The target was a type II toxin-antitoxin system RelE/ParE family toxin from Gammaproteobacteria: MNKRRIVFSPRASERLAQIATFLSEQGLSNAFIINYLQQFERWLNQVLIEFPDSGIPMPEFGAEIRKVCYKKYSFVYRVTASQIEILTVYRENLP

The starting antibody Fv, numbered sequentially along each chain, was: VH: EVQLVESGGGLVKPGGSLKLSCAVSGFDFSDYWMSWIRQTPENRLEWVASIDRDGDEIYYPDSVKGRFTISRDNAKNTLFLQMSSLGSEDTAMYYCARNDNSGVFLVLHSPFDYWGPGTSVTVSS VL: DVQMTQSTSSLSASLGDRVTISCRASQDVVIFLNWYQQKPGGTVKLLIYYADFLQSGVPSRFSGRGSGTDFSLTITNLEREDIATYFCQQSKRFPYTFGGGTKLEIK

The two are predicted to dock like this:
């Protein structure tokens, strides 16, 4: 079994920074914001490293593209031989 | 012990080229994004390049894009900066820096947690 | 580009003082603001990251605060080893940019 590495695309990283902006505007502490975002990475590692195919297939965007959800956010990802690339992040109930 | 040691600086004529190296030790180089930062004679700090772990993602400010090329050799634990079309604005102390990776998904927002002592580049006519 | 402004370029203080160095961003950088110390002789060290996190090995008399556009670095119980230039730097968006620095001197 090959252990893949999760990587975040520039678009996904910028989306996470936008989540940090939203949390900061709500008056949450810097420590809370950083811990909140780190929970996404930990959860993705726990789920996708062991079960890379557990997400909902998104065949209209490509054969290896899938989506998982955590804490009302969707993570669109692509699976390759060595990597799981998080392509973008969005909130299910927002435009 | 984390160590970053720059080399390859010197005096170069306008329009010339120079390649800087940064030898690293004391950490797993292949796990970290790396950057170059320069300090002008006026003591202004300017970011000049960043590169991901594998060399797949590379970023430059507009001031050096097309003239500077950052690269790395993970087998030799070495970071490089190839500079060309040099002008007086490029005169600076050039620092090799490591991007902190404690928040892996936030690497594009990471601080520069270790810096080398720098290598001096002077562009003069 | 995000311009980082340190309005005070030079600051004199006495041993044991509390000093505060300000940094303003021209655009919202959220929490992605870092502080660096450059001592005479040229070595650069990270002090504070993400506005208020203390880097390992940095004395607890250093602290940071702020979010958005207004940030500050505070040094309490000023010691002679704190003679340095202090730079803020935003890492929210490319290009990463630095403030002009605040040189701290002991009178």
């Amino acid at each position: 079994m090959n252990k893949r590495r999760i990587v975040f695309s520039p678009r996904a990283s910028e989306r996470l920074a936008q989540i940090a902006t939203f949390l900061s505007e709500q008056g949450l502490s810097n420590a809370f914001i950083i811990n909140y975002l780190q929970q996404f990475e930990r959860w993705l590692n726990q789920v996708l490293i062991e079960f890379p195919d557990s997400g909902i297939p998104m065949p209209e965007f490509g054969a290896e593209i899938r989506k998982v959800c955590y804490k009302k956010y969707s993570f669109v990802y692509r699976v390759t031989a060595s990597q799981i690339e998080i392509l973008t992040v969005y909130r299910e109930n927002l435009p | 012990e984390v160590q970053l040691v720059e080399s390859g600086g010197g005096l170069v004529k306008p329009g010339g080229s120079l390649k800087l190296s940064c030898a690293v030790s004391g950490f797993d180089f292949s796990d970290y994004w790396m950057s170059w930062i320069r300090q002008t004679p006026e003591n202004r700090l300017e970011w000049v390049a960043s590169i991901d772990r594998d060399g797949d993602e590379i970023y430059y400010p507009d001031s050096v894009k097309g003239r500077f090329t950052i690269s790395r050799d993970n087998a030799k634990n070495t970071l490089f900066l190839q500079m060309s079309s040099l002008g007086s604005e490029d005169t600076a102390m050039y620092y090799c820096a490591r991007n902190d990776n404690s928040g892996v998904f936030l690497v594009l927002h990471s601080p520069f947690d270790y810096w080398g002592p720098g290598t001096s580049v002077t562009v003069s006519s | 580009d995000v311009q980082m402004t340190q309005s005070t370029s030079s600051l004199s203080a006495s041993l044991g003082d509390r000093v505060t160095i300000s940094c303003r961003a021209s655009q919202d950088v959220v929490i992605f603001l870092n502080w660096y110390q450059q001592k005479p002789g040229g070595t650069v060290k990270l002090l504070i990251y993400y506005a208020d996190f203390l880097q390992s090995g940095v004395p607890s008399r250093f602290s940071g605060r702020g979010s958005g556009t207004d940030f500050s670095l505070t040094i309490t119980n000023l010691e002679r080893e704190d003679i340095a230039t202090y730079f803020c730097q935003q890492s929210k968006r490319f290009p990463y940019t630095f403030g002009g620095g605040t040189k701290l001197e002991i009178k």

Every structure and binding outcome here was predicted, and none was measured.

The first round put arginine in place of light-chain Tyr50 and glutamine in place of light-chain Asp52, and predicted binding worsened sharply. In CDR-L2, the tyrosine had rested against the target's Ile34, and the aspartate had hydrogen-bonded to its Asn30. The variant could not be placed reliably, and neither change could be blamed alone.

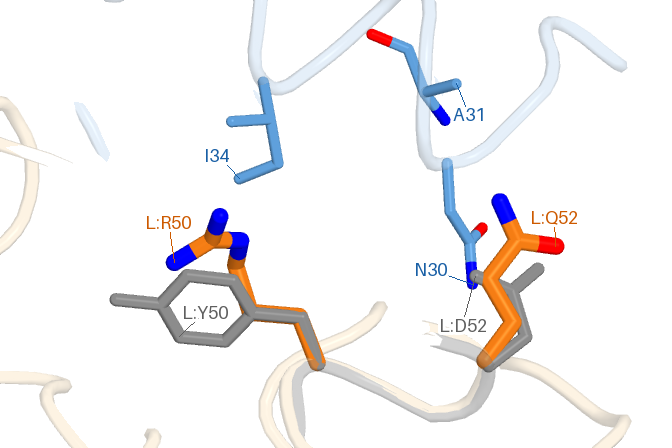
Light-chain Arg50 and Gln52 (orange) are overlaid on the earlier pose with Tyr50 and Asp52 (gray), near target Asn30, Ala31 and Ile34 (blue). In every panel, a dashed line is a polar contact in that particular model; the text follows the consensus of the predictions, so the two can differ.

Round two tried isoleucine in place of light-chain Phe32, and computed binding went steeply downward. The CDR-L1 ring had covered the target's Ala17 and Ala20, and without it no dependable pose emerged. Alanines leave a helix surface fairly flat, which may suit a ring better than a branched side chain.

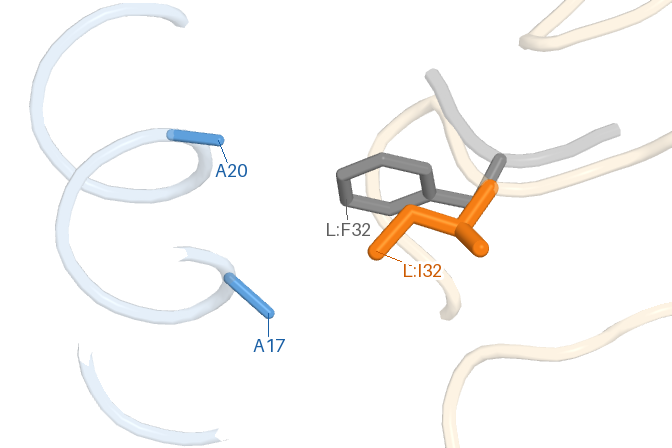
Isoleucine replaces light-chain Phe32 beside target Ala17 and Ala20.

Between the running best and a variant with serine in place of light-chain Tyr50, the better predicted binder was the running best. The variant's position on the target was uncertain. Small, polar serine probably could not cover the target's Ile34 as tyrosine had.

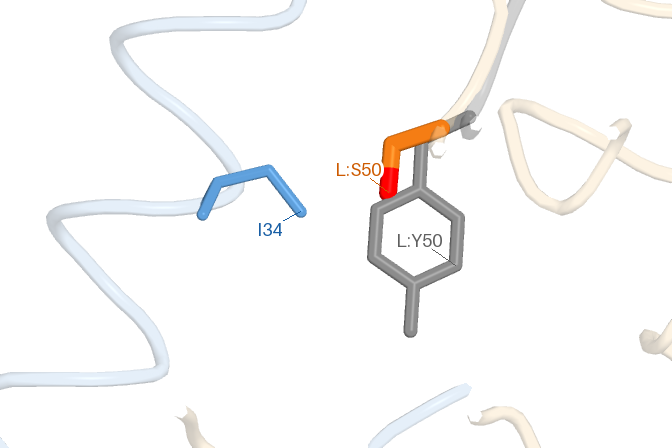
Serine replaces light-chain Tyr50 beside target Ile34.

With phenylalanine in place of light-chain Ile31, affinity was expected to rise. Isoleucine had touched the target's Asn30 and Ile34 from CDR-L1. The ring kept those neighbours and also reached Ala20 and Ile33, suggesting that it filled a hydrophobic patch more completely. This became the running best.

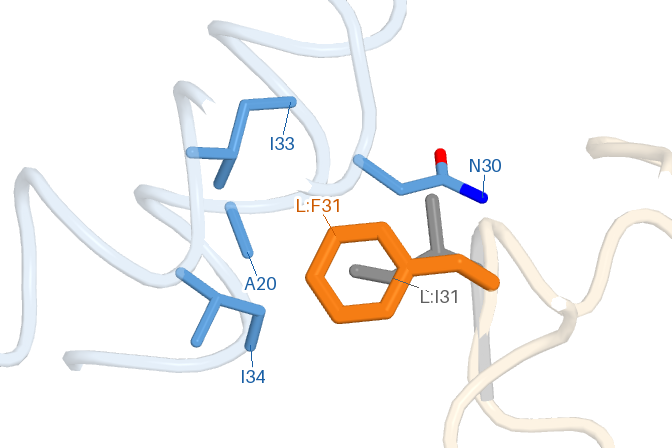
Phenylalanine replaces light-chain Ile31 among target Ala20, Asn30, Ile33 and Ile34.

For leucine in place of light-chain Tyr50, estimated affinity was close to that of the running best. Leucine still met the target's Ile34, so, given the serine result, hydrophobic bulk seemed to matter more than the ring itself. Elsewhere, heavy-chain Val104 reached target Leu37, while heavy-chain Phe105 lost target Phe8, Gln38 and Glu41. Tyrosine stayed.

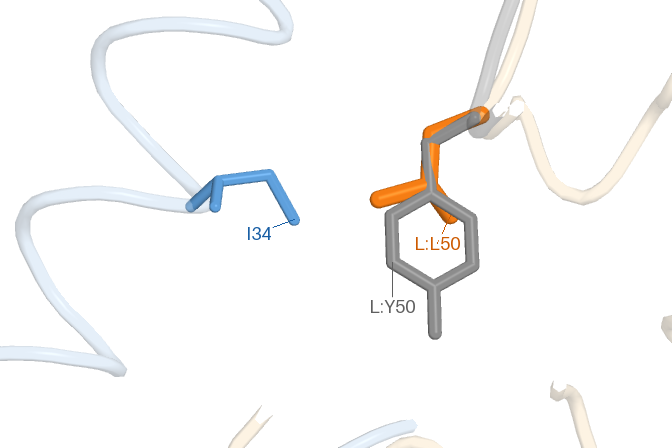
Leucine replaces light-chain Tyr50 beside target Ile34.

Carrying isoleucine in place of heavy-chain Tyr59, the modelled complex appeared about as stable as the running best. This CDR-H2 tyrosine had only grazed the target's Pro10, so there was probably little to lose. Isoleucine made no lasting contact, and although heavy-chain Asp54 gained a hydrogen bond to target Gln83, the change was left behind.

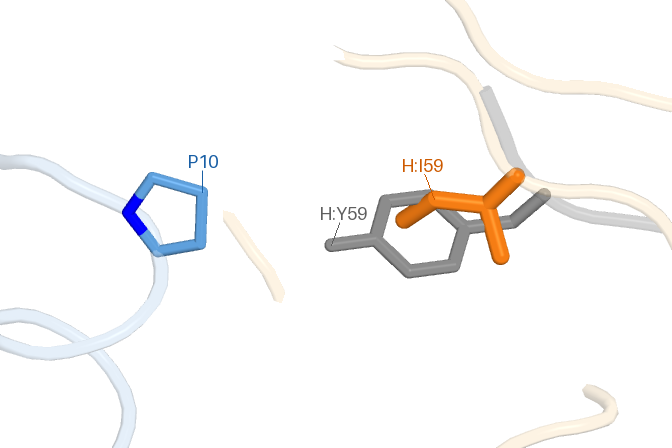
Isoleucine replaces heavy-chain Tyr59 near target Pro10.

Round seven brought tyrosine in place of heavy-chain Glu57 and arginine in place of light-chain Lys92, and predicted binding improved. In CDR-H2, tyrosine kept the contact with target Pro10 and added a hydrogen bond to Glu85, an acid that glutamate would tend to repel. In CDR-L3, lysine had merely brushed target Glu14 and Thr21, whereas arginine formed a salt bridge with Glu14 and leaned on Ala17.

The heavy chain also gained contacts around the target's Arg5 and lost some at its Ser13 and Ala17. Both changes were carried forward, with the credit unresolved.

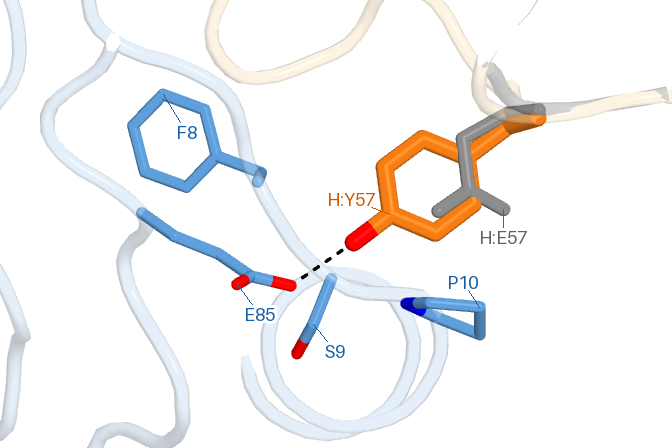
Tyrosine replaces heavy-chain Glu57 near target Phe8, Ser9, Pro10 and Glu85, with the old binder laid onto the new pose.

Next came tyrosine in place of heavy-chain Asp31, and computed binding showed no clear move either way. This CDR-H1 position traded a salt bridge with the target's Arg5 for packing against it. Other heavy-chain bonds to Arg5 disappeared while backbone hydrogen bonds to target Ser13 appeared, so gains and losses may have cancelled. Aspartate remained.

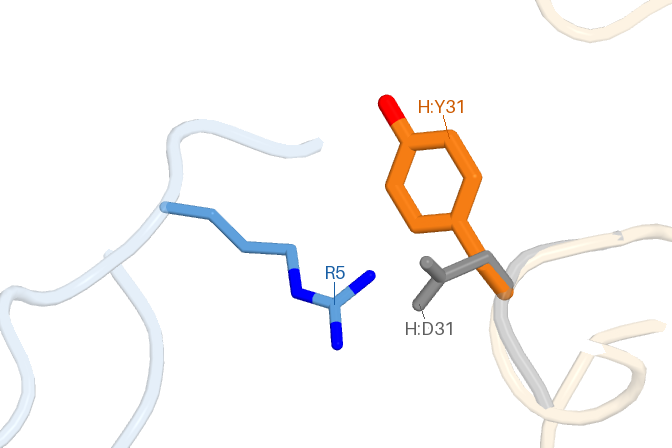
Tyrosine replaces heavy-chain Asp31 beside target Arg5, with the old binder laid onto the new pose.

Of the running best and a variant with threonine in place of heavy-chain Asp56, neither was predicted to bind better. Both CDR-H2 side chains hydrogen-bonded to the target's Gln83, a bond that apparently needed no negative charge. The change was not kept.

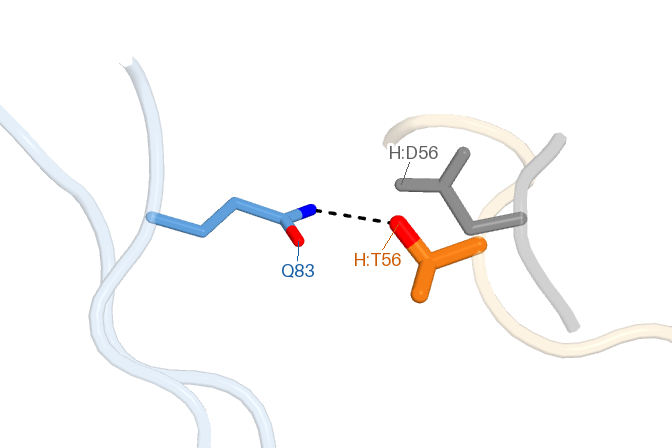
Threonine replaces heavy-chain Asp56 beside target Gln83.

With leucine in place of both light-chain Val30 and light-chain Arg92, affinity was expected to fall. Leu30 touched the target's Thr21 just as valine had, but Leu92 gave up the salt bridge to target Glu14 and only skimmed Ala17. The lost charge pair was the likelier cause, though neither change was tested alone. Both were dropped.

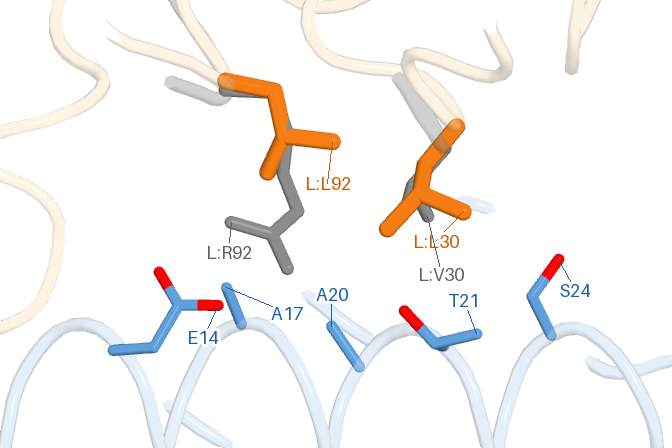
Leucines replace light-chain Val30 and Arg92 near target Glu14, Ala17, Ala20, Thr21 and Ser24.

For leucine in place of heavy-chain Tyr57 together with tyrosine in place of heavy-chain Leu108, estimated affinity stayed near that of the running best. Position 57 let go of the target's Pro10 and Glu85. In CDR-H3, where leucine had touched target Ser13, tyrosine also reached Pro10 and Phe8, hydrogen-bonding to the latter's backbone. One change may have offset the other, and neither was adopted.

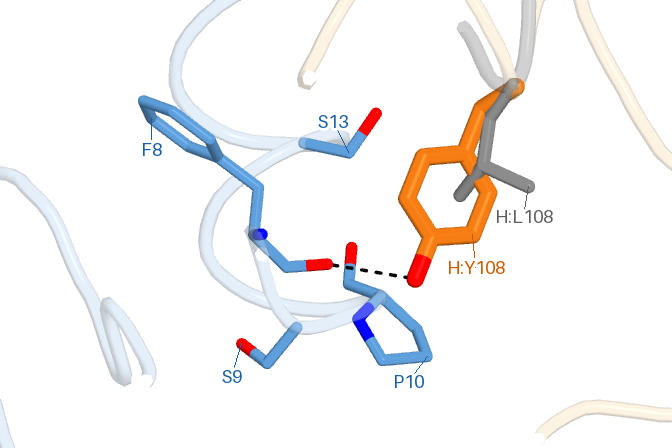
Tyrosine replaces heavy-chain Leu108 beside target Phe8, Ser9, Pro10 and Ser13.

Carrying tyrosine in place of heavy-chain Gly103, the modelled complex appeared more stable than the running best. Glycine had scarcely reached the target's Gln38 and Glu41, whereas the ring lay against Ile34 and Gln38, plausibly burying more of that helix. Further along CDR-H3, Leu106 met target Ala17, and the backbones of Val107 and Leu108 hydrogen-bonded to target Ser13. Some bonds around target Arg5 were lost, but this became the running best.

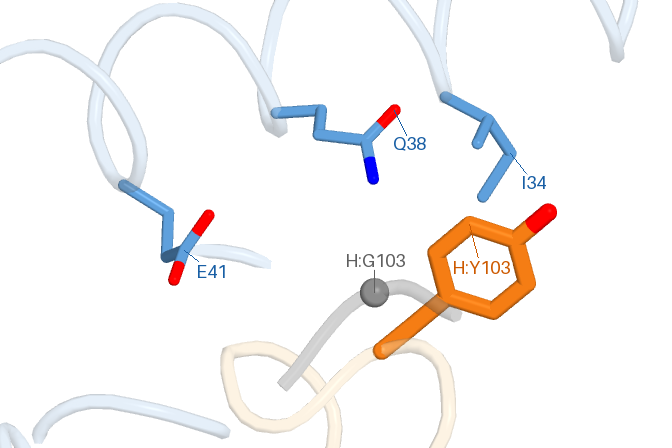
Tyrosine replaces heavy-chain Gly103 near target Ile34, Gln38 and Glu41.

Round thirteen put proline in place of heavy-chain Val104, and predicted binding improved. Valine had touched the target's Phe8 and Glu41, and proline kept only Glu41, so the contacts did not explain the gain. Proline restricts the backbone and may have steadied CDR-H3 in its binding shape. It was carried forward.

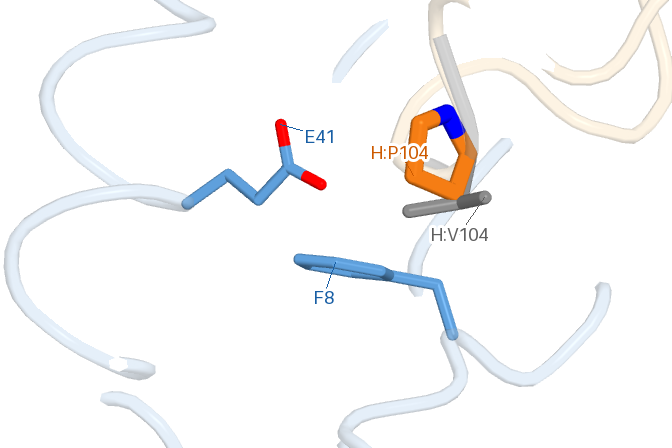
Proline replaces heavy-chain Val104 near target Phe8 and Glu41.

Then came arginine in place of heavy-chain Tyr57, and the direction of computed binding was downward. Arginine retained the contact with target Pro10 and turned the hydrogen bond with Glu85 into a salt bridge, which hardly accounted for a loss. Perhaps stripping water from a flexible, charged side chain cost more than the bridge returned. Tyrosine stayed.

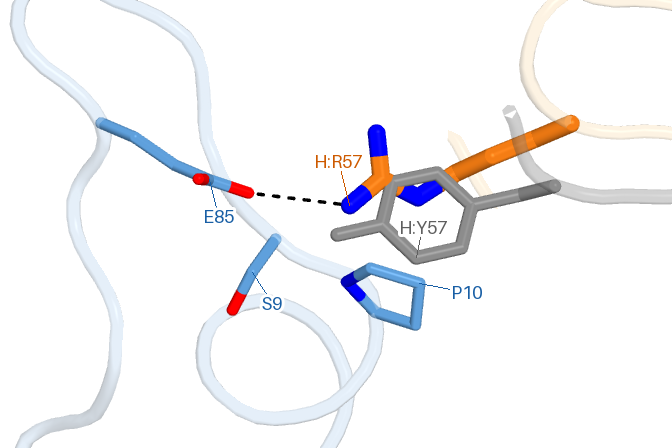
Arginine replaces heavy-chain Tyr57 near target Ser9, Pro10 and Glu85.

Against a variant with lysine in place of heavy-chain Asp31 and glutamine in place of heavy-chain Tyr103, the running best was the better predicted binder. Lysine forfeited the salt bridge to the target's Arg5, although heavy-chain Asp54 formed one instead. Glutamine made only glancing contact with target Gln38 and with Ile34, which the ring had covered. Either change could have contributed, and neither was kept.

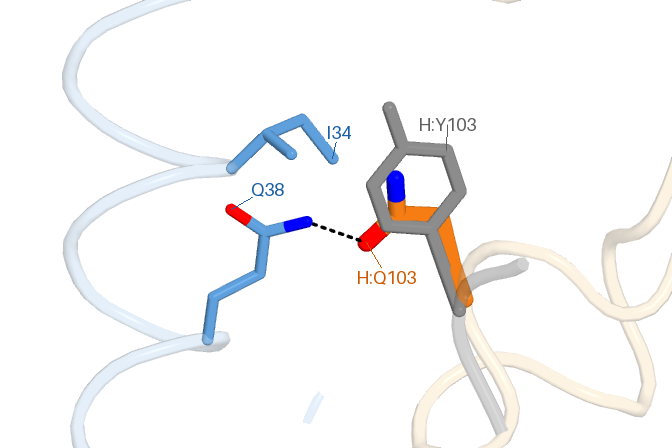
Glutamine replaces heavy-chain Tyr103 near target Ile34 and Gln38.

With histidine in place of heavy-chain Pro104, affinity was expected to fall. Where proline had simply touched the target's Glu41, histidine also hydrogen-bonded to it and reached Phe8. However, heavy-chain Leu106 lost the target's Leu16 and Leu37, which fitted the idea that proline supported the loop's hydrophobic fit. Proline remained.

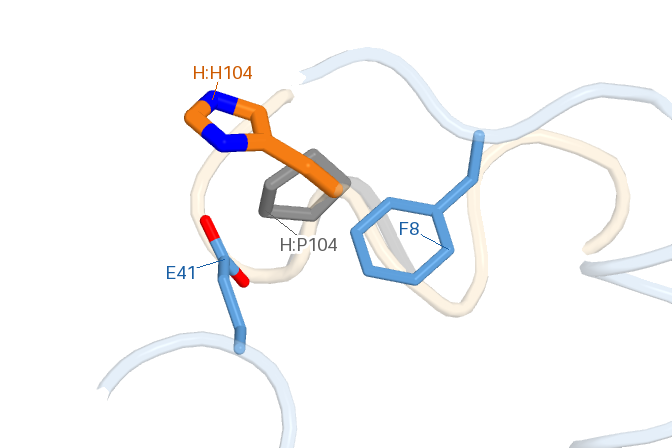
Histidine replaces heavy-chain Pro104 beside target Phe8 and Glu41.

For serine in place of light-chain Asp52, estimated affinity was about that of the running best. Aspartate's hydrogen bond and packing with the target's Asn30 dwindled to a faint touch, and light-chain Tyr50 lost its backbone hydrogen bond to the same residue. Those bonds apparently added little in this design. The change was not taken up.

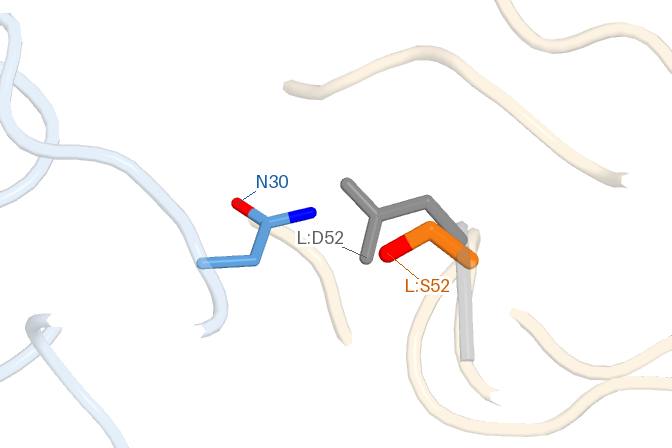
Serine replaces light-chain Asp52 beside target Asn30.

The best design overall came from round thirteen, with light-chain Phe31 and Arg92 and heavy-chain Tyr57, Tyr103 and Pro104. It had a confidently modelled interface and was predicted to bind far better than the start: VH: EVQLVESGGGLVKPGGSLKLSCAVSGFDFSDYWMSWIRQTPENRLEWVASIDRDGDYIYYPDSVKGRFTISRDNAKNTLFLQMSSLGSEDTAMYYCARNDNSYPFLVLHSPFDYWGPGTSVTVSS VL: DVQMTQSTSSLSASLGDRVTISCRASQDVVFFLNWYQQKPGGTVKLLIYYADFLQSGVPSRFSGRGSGTDFSLTITNLEREDIATYFCQQSRRFPYTFGGGTKLEIK

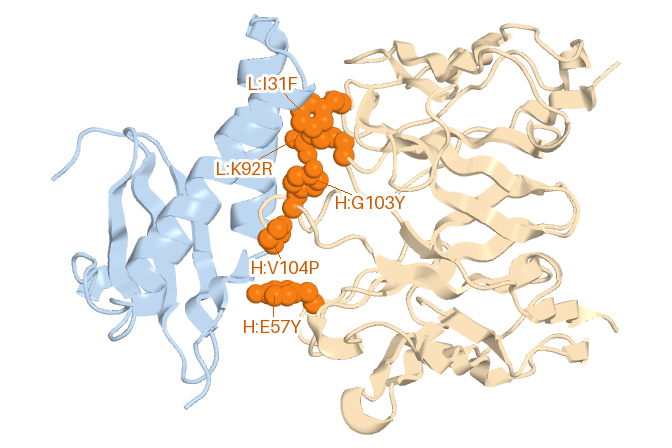
The final complex shows the target in pale blue and the binder in pale orange, with side chains that differ from the start as orange spheres.

Above all, the predictions favored hydrophobic cover for the target's helices. That meant rings at light-chain 31 and 32 over target Ala17, Ala20 and Ile33, with heavy-chain Tyr103 and a tyrosine or leucine at light-chain 50 against target Ile34. Heavy-chain Phe105 and Leu106, never varied, lay against target Leu37, and proline was preferred beside them at 104. Among polar contacts, the favored pairing was heavy-chain Tyr57 facing target Glu85 together with light-chain Arg92 facing target Glu14. Heavy-chain 31, 56 and 59 and light-chain 52 each tolerated a substitution.

The predictions argued against isoleucine at light-chain 32, serine at light-chain 50, arginine at heavy-chain 57 and histidine at heavy-chain 104, and against the paired changes that removed light-chain Tyr50, light-chain Arg92 or heavy-chain Tyr103. On this target they tended to reward well-fitted hydrophobic bulk more reliably than an extra salt bridge or hydrogen bond.